# Tuning a nanobody against a CRISPR-associated protein

The target is a CRISPR-associated protein from Saprospirales.

Target sequence: MLLNLTNHPSPRWSDKQLAAANDQFGGVQDLPFPNIPSGATTEEVDALAEEYLQKVTEAAPAAVLLQGEFTFVYALTARLQAQGVAVVVGTSERNVEERDGKKIVQFDFVQFRAYPSTSKQKAST

Starting nanobody, numbered sequentially along the chain: QLQLVESGGGLVQAGGSMRLSCAASRNTDDYVVGWHRQAPGKQRELVAKIIDDKTIYADSVKGRFTISRDNTKNTVYLQMNSLKVEDTAVYYCAALKMGGAKFYWGQGTQVTVSS

Predicted complex (target, then binder):
């Protein structure tokens, strides 16, 4: 399954995004994104990434959808990719429509895209 | 395109053993290869995988299941010992290109463990 580690719970996803997750990963399970205090140190963010690595391992996903605070996302992505877990984002298109002078903005899901990998680093060592 | 075909599933008594095979249509050296399973009413979960000759197991199967790969035959195996009723599921062979997000899945093979 796809482990949804974002602030957007899967019951609120479009039918298209849910279908893509089911087709590509065999289902969806939610894990709420942690609060990352603005005053947290790099070391505190790293420790939280290690904690969440254990939570992801317990869920046994095929892939992790990971979007949120950049430093936590970076730290956890590195750990997950080292264990051969795919880490993805959801991409969308912003569509704007005007009606009666009001601006209507919609975001339409497009795909799950992988974070770039550092797997070639192991070949060099 | 990578194609995966599972075989070896079936009915087995609790405490028994079974070996699953996954034939790949090409060499899988650039892939993370593994087995996932889906029990009725549950999400598909990782069982075991191979990353650069390192093996990783779900906690529920550690010490009972062994994943292996024979690159000369493009085949991945799952040896399942001390089977429990809770191991009843459809077992899927899976491959992920390293650095990618595209999973390749087999059709699945049913494993049923009877008490």
């Amino acid at each position: 399954m796809l482990l949804n580690l974002t602030n957007h719970p899967s019951p609120r996803w479009s039918d298209k995004q849910l279908a893509a997750a089911n087709d590509q990963f065999g289902g969806v399970q939610d894990l709420p994104f942690p609060n990352i205090p603005s005053g947290a140190t790099t070391e505190e963010v790293d420790a939280l990434a290690e904690e969440y690595l254990q939570k992801v391992t317990e869920a046994a996903p095929a892939a992790v959808l990971l979007q949120g605070e950049f430093t936590f996302v970076y730290a956890l992505t590195a750990r997950l990719q080292a264990q051969g877990v795919a880490v993805v984002v959801g991409t969308s298109e912003r569509n704007v429509e005007e009606r009666d002078g009001k601006k209507i903005v919609q975001f339409d899901f497009v795909q799950f895209r992988a974070y770039p990998s550092t797997s070639k680093q192991k070949a060099s060592t | 395109q990578l194609q995966l075909v599972e075989s070896g599933g079936g009915l087995v008594q609790a405490g028994g053993s079974m070996r699953l095979s996954c034939a790949a249509s090409r060499n899988t050296d650039d892939y993370v290869v593994g087995w996932h399973r889906q029990a009725p009413g549950k999400q598909r979960e990782l069982v075991a995988k191979i990353i650069d000759d390192k093996t990783i197991y779900a906690d529920s199967v550690k010490g009972r299941f062994t994943i292996s790969r024979d690159n000369t035959k493009n085949t991945v195996y799952l040896q399942m010992n001390s089977l429990k009723v809770e191991d009843t599921a459809v077992y899927y062979c899976a491959a992920l290109k390293m650095g990618g997000a595209k999973f390749y899945w087999g059709q699945g093979t049913q494993v049923t463990v009877s008490s």

Every structure and every effect on binding described here is a computed prediction, not a measurement.

## CDR2 and its surroundings

Q: The binder's I51, in CDR2, rests against target Q83 and G84, where a helix gives way to a loop. Is there any predicted binding penalty from I51F?

A: None; the prediction is a gain, and this variant becomes the template for further mutations. F51 meets the same target residues, and its broad aromatic ring may cover them more fully than isoleucine does.

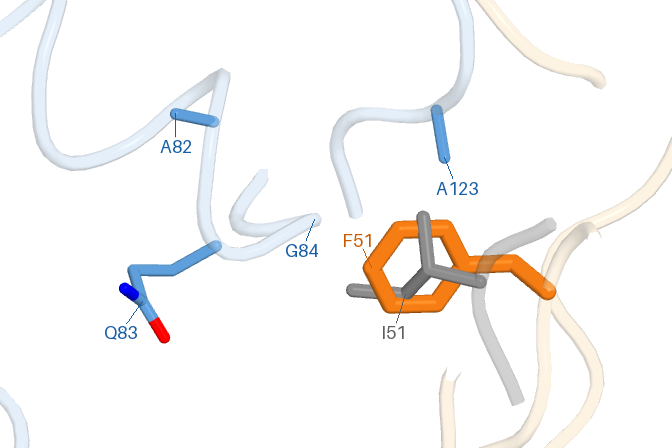
I51F beside target A82, Q83 and G84, with the old side chain in gray, the new one in orange and target residues in blue. In every panel, a dashed line is a polar contact in that particular model; only those that persist from model to model count as bonds in the text.

Q: Nearby, the binder's I56 also leans on target Q83. Does I56Y bring about stronger predicted binding than the template's?

A: No, predicted binding weakens sharply, and I56 stays. The variant cannot be placed reliably on the target, so there are no new contacts to interpret. Tyrosine may be too large for this spot.

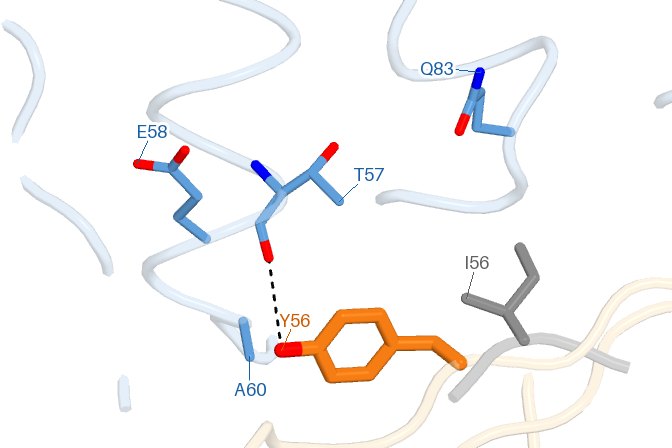
I56Y with target T57, E58, A60 and Q83.

Q: The binder's T55, also in CDR2, makes no consistent contact with the target. Does T55L give better predicted affinity than the template has?

A: Yes, predicted affinity is better, and T55L joins the template. Leucine has no regular partner on the target either, so the contacts do not explain the gain.

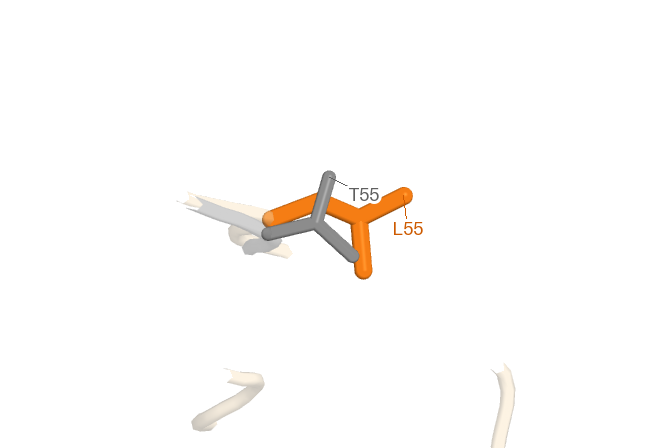
T55L, with no target residue close enough to be drawn.

## The CDR3 and CDR2 sides of the interface

Q: In CDR3, the binder's F103 nestles against target F25 and A62. Does F103L carry a predicted binding penalty?

A: Yes, a large penalty is predicted, so F103 stays. No dependable binding arrangement emerges for this variant. Since leucine is also hydrophobic, the size and flat shape of the ring probably matter beside target F25.

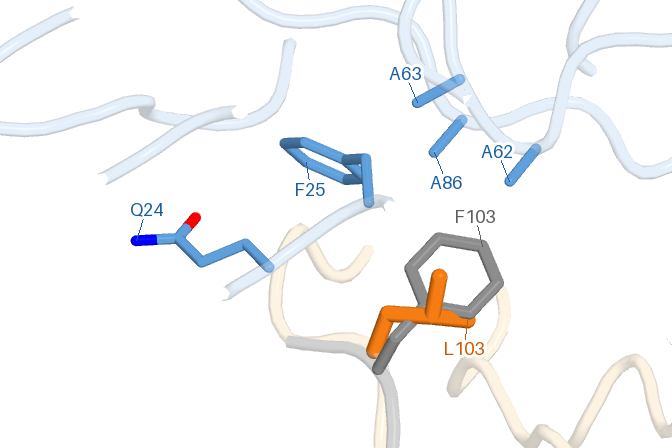
F103L with target F25, A62 and A86.

Q: The binder's M98, in CDR3, only grazes target K122. Does M98Q lead to stronger modelled binding than the template's?

A: Yes, modelled binding is stronger, and M98Q is carried forward. Q98 forms no lasting target contact, so no new interaction accounts for this. A polar amide may simply suit the position better than a hydrophobic methionine.

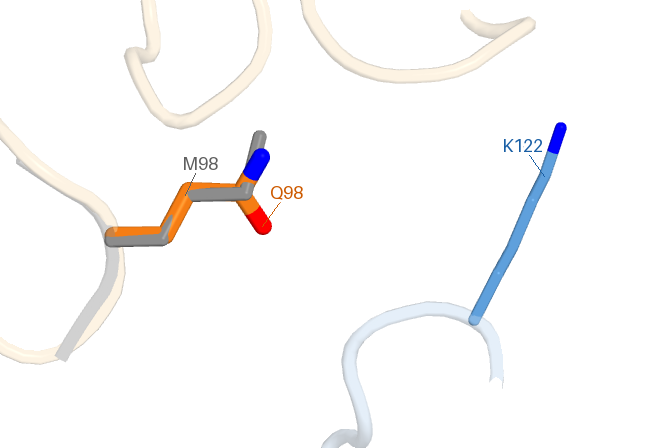
M98Q with target K122.

Q: Back in CDR2, the binder's K49 hydrogen-bonds to the backbone of target Q83 and G84 and lies against G84. Does K49N improve on the template's predicted affinity?

A: No, predicted affinity is far poorer, and K49 stays. The variant's placement on the target is uncertain. Asparagine is neutral and probably too short to reach the backbone carbonyls at the helix end, which are natural partners for lysine's positive tip.

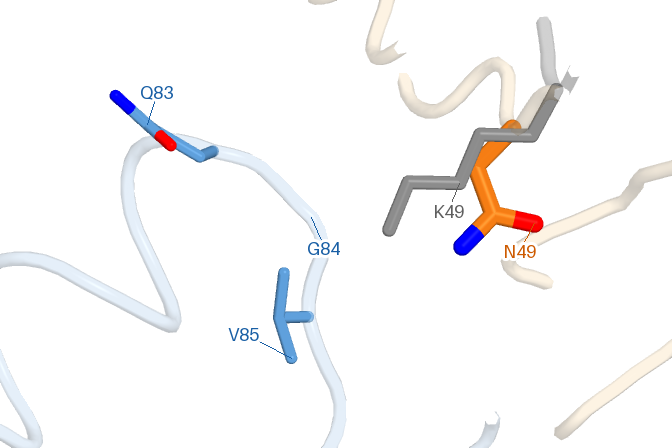
K49N with target Q83, G84 and V85.

Q: The binder's L96, in CDR3, touches A86 on a target strand. Is L96S expected to cost any binding?

A: No, binding is expected to improve, and L96S enters the template. S96 has no steady hold on the target, but binder F103 now reaches target A86, while binder R44 loses contact with target G26. The smaller side chain may leave the F103 ring room to settle.

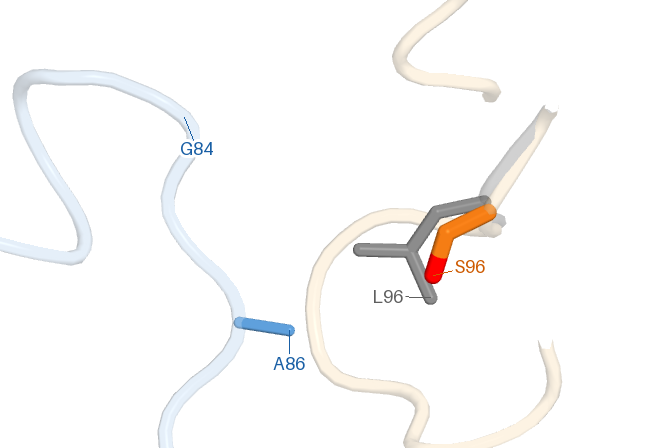
L96S with target G84 and A86.

## CDR2 at the end of the target helix

Q: The binder's K54 donates a hydrogen bond to the backbone of target A82. Does K54Y produce stronger computed binding than the template's?

A: No, computed binding is much weaker, and K54 stays. Y54 instead lies along target Q121, K122 and A123, hydrogen-bonding to the backbone of Q121 and K122, and binder K49 stops packing against target G84. Contacts near the target's chain end seem a poor trade for the hold on the helix.

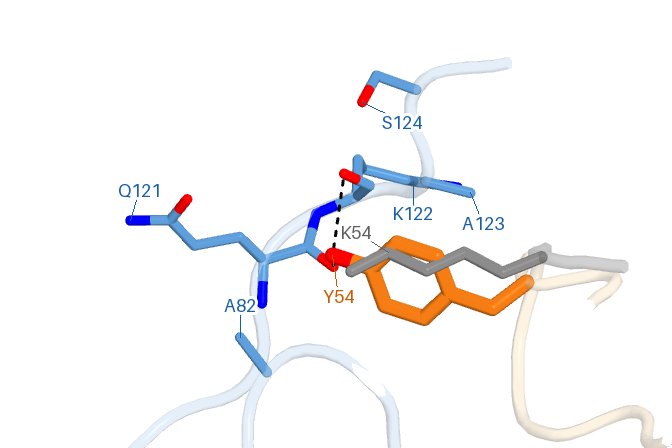
K54Y with target A82, Q121, K122 and A123.

Q: The binder's I56 still sits against target Q83. Does I56V give better predicted affinity than the template has?

A: No, predicted affinity is about equal, so the template keeps I56. Valine only brushes target Q83, while a salt bridge appears between binder D52 and target K120, and these changes may offset each other. The position seems to accept a slightly smaller side chain far more readily than a bulky tyrosine.

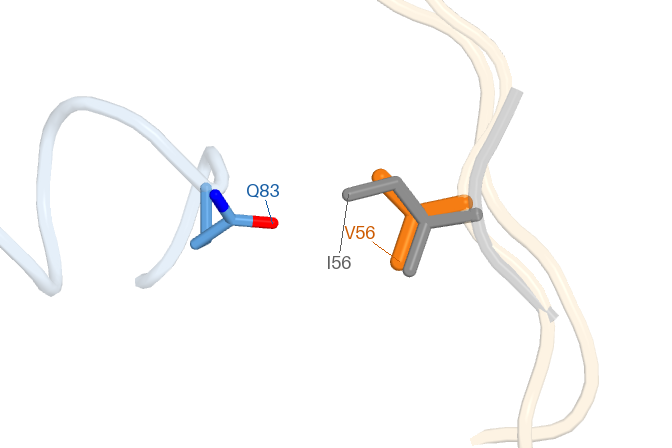
I56V with target Q83.

Q: The binder's F51 covers target Q83 and G84. Is there any predicted penalty from F51I, which restores the starting residue?

A: Yes, a penalty is predicted, and F51 stays. Isoleucine now touches only target G84, and binder K49 loses its packing against that residue. This agrees with the earlier I51F result and suggests that the ring fits the helix end better.

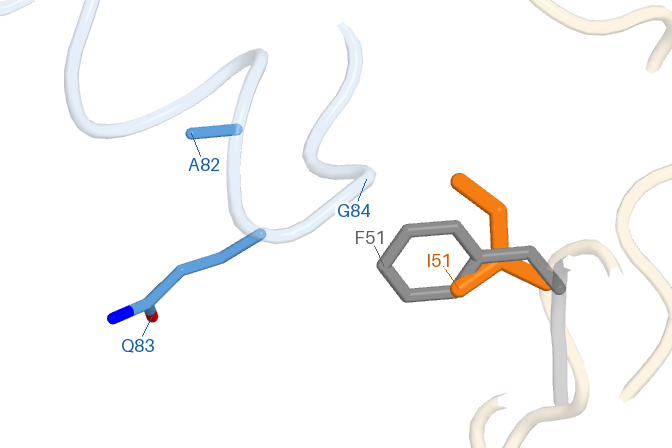
F51I with target A82, Q83 and G84.

## CDR1 and the middle of CDR3

Q: The binder's D29, in CDR1, has no regular contact with the target. Does D29E strengthen predicted binding?

A: No, predicted binding roughly matches that of the template, which keeps D29. Glutamate carries the same charge on a longer side chain and still finds no steady partner.

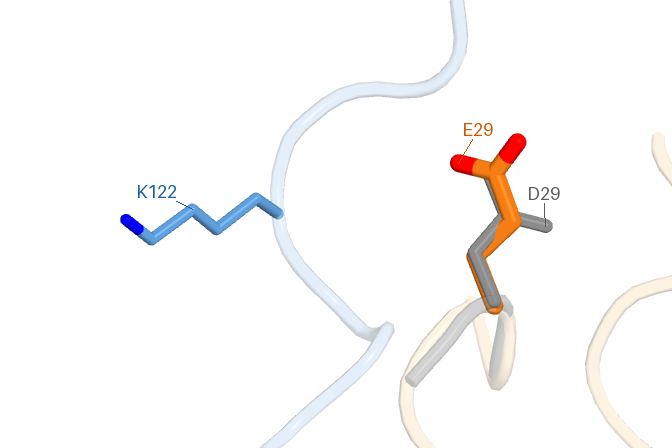
D29E with target K122.

Q: In CDR3, the binder's G99 skims target A114, Y115 and S117. Does G99Y give better modelled affinity than the template has?

A: No, modelled affinity is about the same, and G99 stays. Tyrosine does settle against target Q81 and S117. Any benefit may be cancelled by the loss of glycine's backbone freedom.

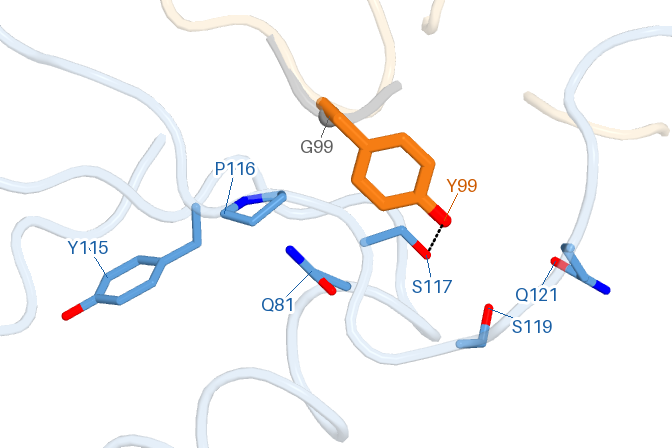
G99Y with target Q81, Y115 and S117.

Q: The binder's A101, in CDR3, sits against A114 on a target strand. Does A101I come with a predicted binding penalty?

A: Yes, predicted binding suffers, so A101 stays. Isoleucine contacts target F25, V88 and F112 in place of A114. Those hydrophobic partners look suitable, but accommodating a branched side chain may push the loop out of its preferred position.

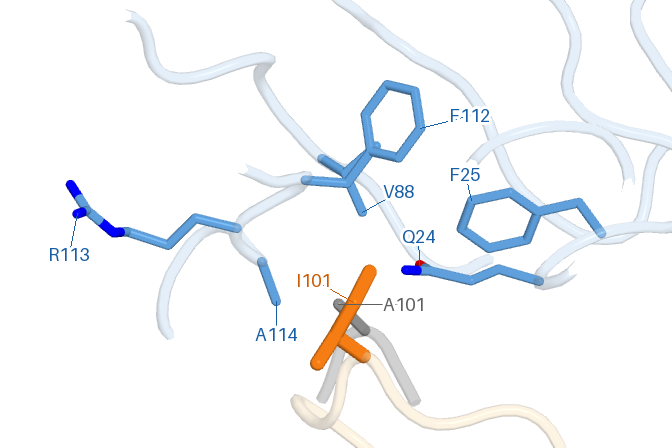
A101I with target F25, V88, F112 and A114.

## Along the CDR2 and CDR3 loops

Q: The binder's K54, in CDR2, hydrogen-bonds to the backbone of target A82. Does K54R bring about stronger predicted binding than the template's?

A: No, predicted binding is about level, and K54 stays. Arginine keeps the bond to target A82 and adds one to Q83, while binder F103 picks up target A63. Set beside K54Y, this suggests that preserving the A82 bond matters more than adding contacts.

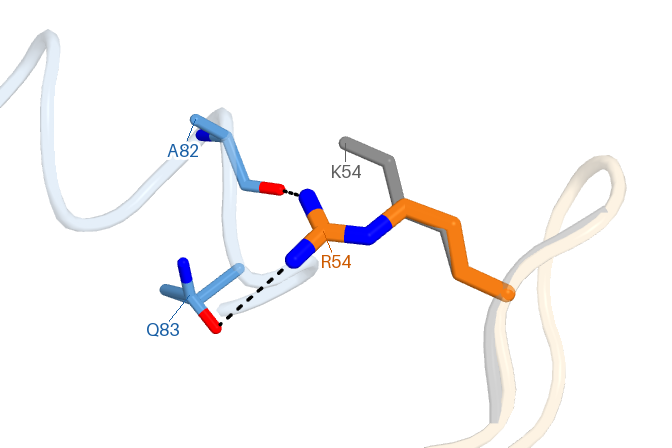
K54R with target A82 and Q83.

Q: The binder's K97, in CDR3, does not engage the target consistently. Does K97L yield better computed affinity?

A: No, computed affinity is about equal, and the template keeps K97. Leucine finds no lasting contact either, which may be why removing the charge matters so little.

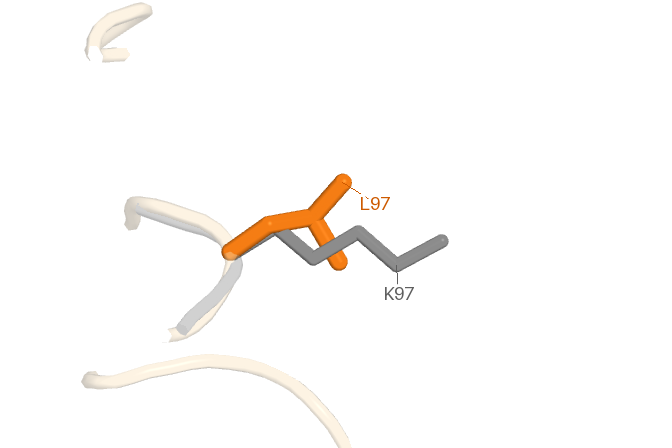
K97L, with no target residue near enough to be drawn.

Q: The binder's G100, in CDR3, lightly touches target A86 and A114. Is any binding penalty predicted for G100I?

A: Yes, a heavy penalty is predicted, and G100 stays. Isoleucine makes only glancing contact with target A114, a change too small to explain the loss. The loop may need a backbone shape that glycine adopts easily and isoleucine resists.

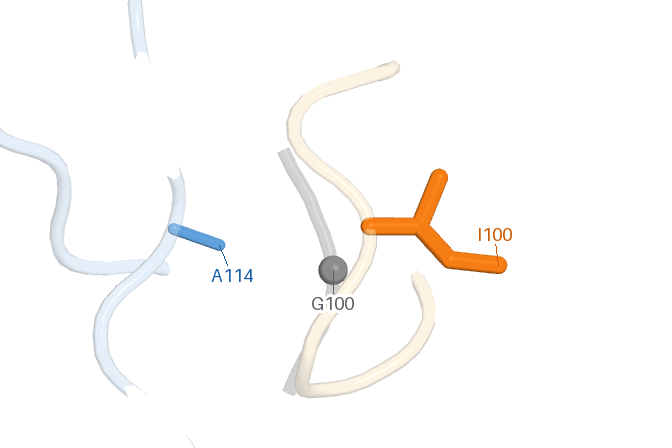
G100I with target A114.

## The interface as a whole

The best design combines I51F, T55L, L96S and M98Q. It is predicted to bind far better than the starting nanobody, and its interface is modelled with confidence.

Best design: QLQLVESGGGLVQAGGSMRLSCAASRNTDDYVVGWHRQAPGKQRELVAKIFDDKLIYADSVKGRFTISRDNTKNTVYLQMNSLKVEDTAVYYCAASKQGGAKFYWGQGTQVTVSS

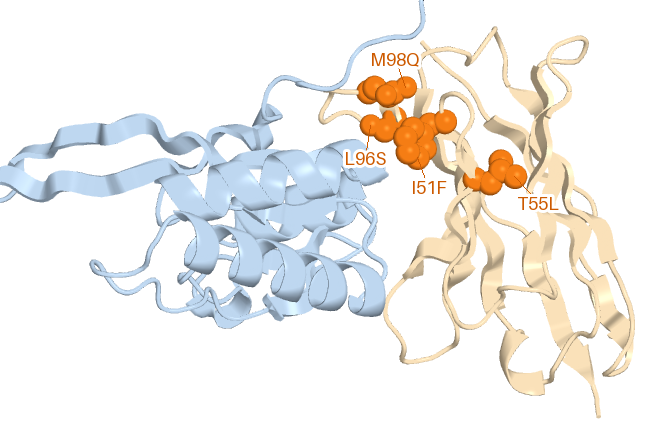
The whole complex, with the target in pale blue, the binder in pale orange and the side chains that differ from the start as orange spheres.

Around target A82, Q83 and G84, the predictions favor a binder that combines long, positively charged hydrogen-bond donors with close packing. That means lysine at binder position 49, lysine or arginine at 54, phenylalanine at 51, and a compact isoleucine or valine at 56.

On the hydrophobic surface formed by target F25, A62 and A86, they favor the binder's aromatic F103, accompanied by small CDR3 residues: S96, G100 and A101. They also prefer binder L55 and Q98, although direct contacts explain neither.

The framework supplies the rest of the modelled interface, though no variant tests it. Binder Q43, R44, L46 and W105 hydrogen-bond to the target backbone at V28, M1, A60 and Q24, respectively. Binder H36 and W105 rest against target A62, and W105 also meets target F25.

The predictions argue against shortening binder K49, giving up the ring at 103, placing tyrosine at 54 or 56, or putting a bulky isoleucine at 100 or 101. Overall, they favor keeping the hydrogen bonds to the target's helix end and leaving room around binder F103 over simply adding contacts.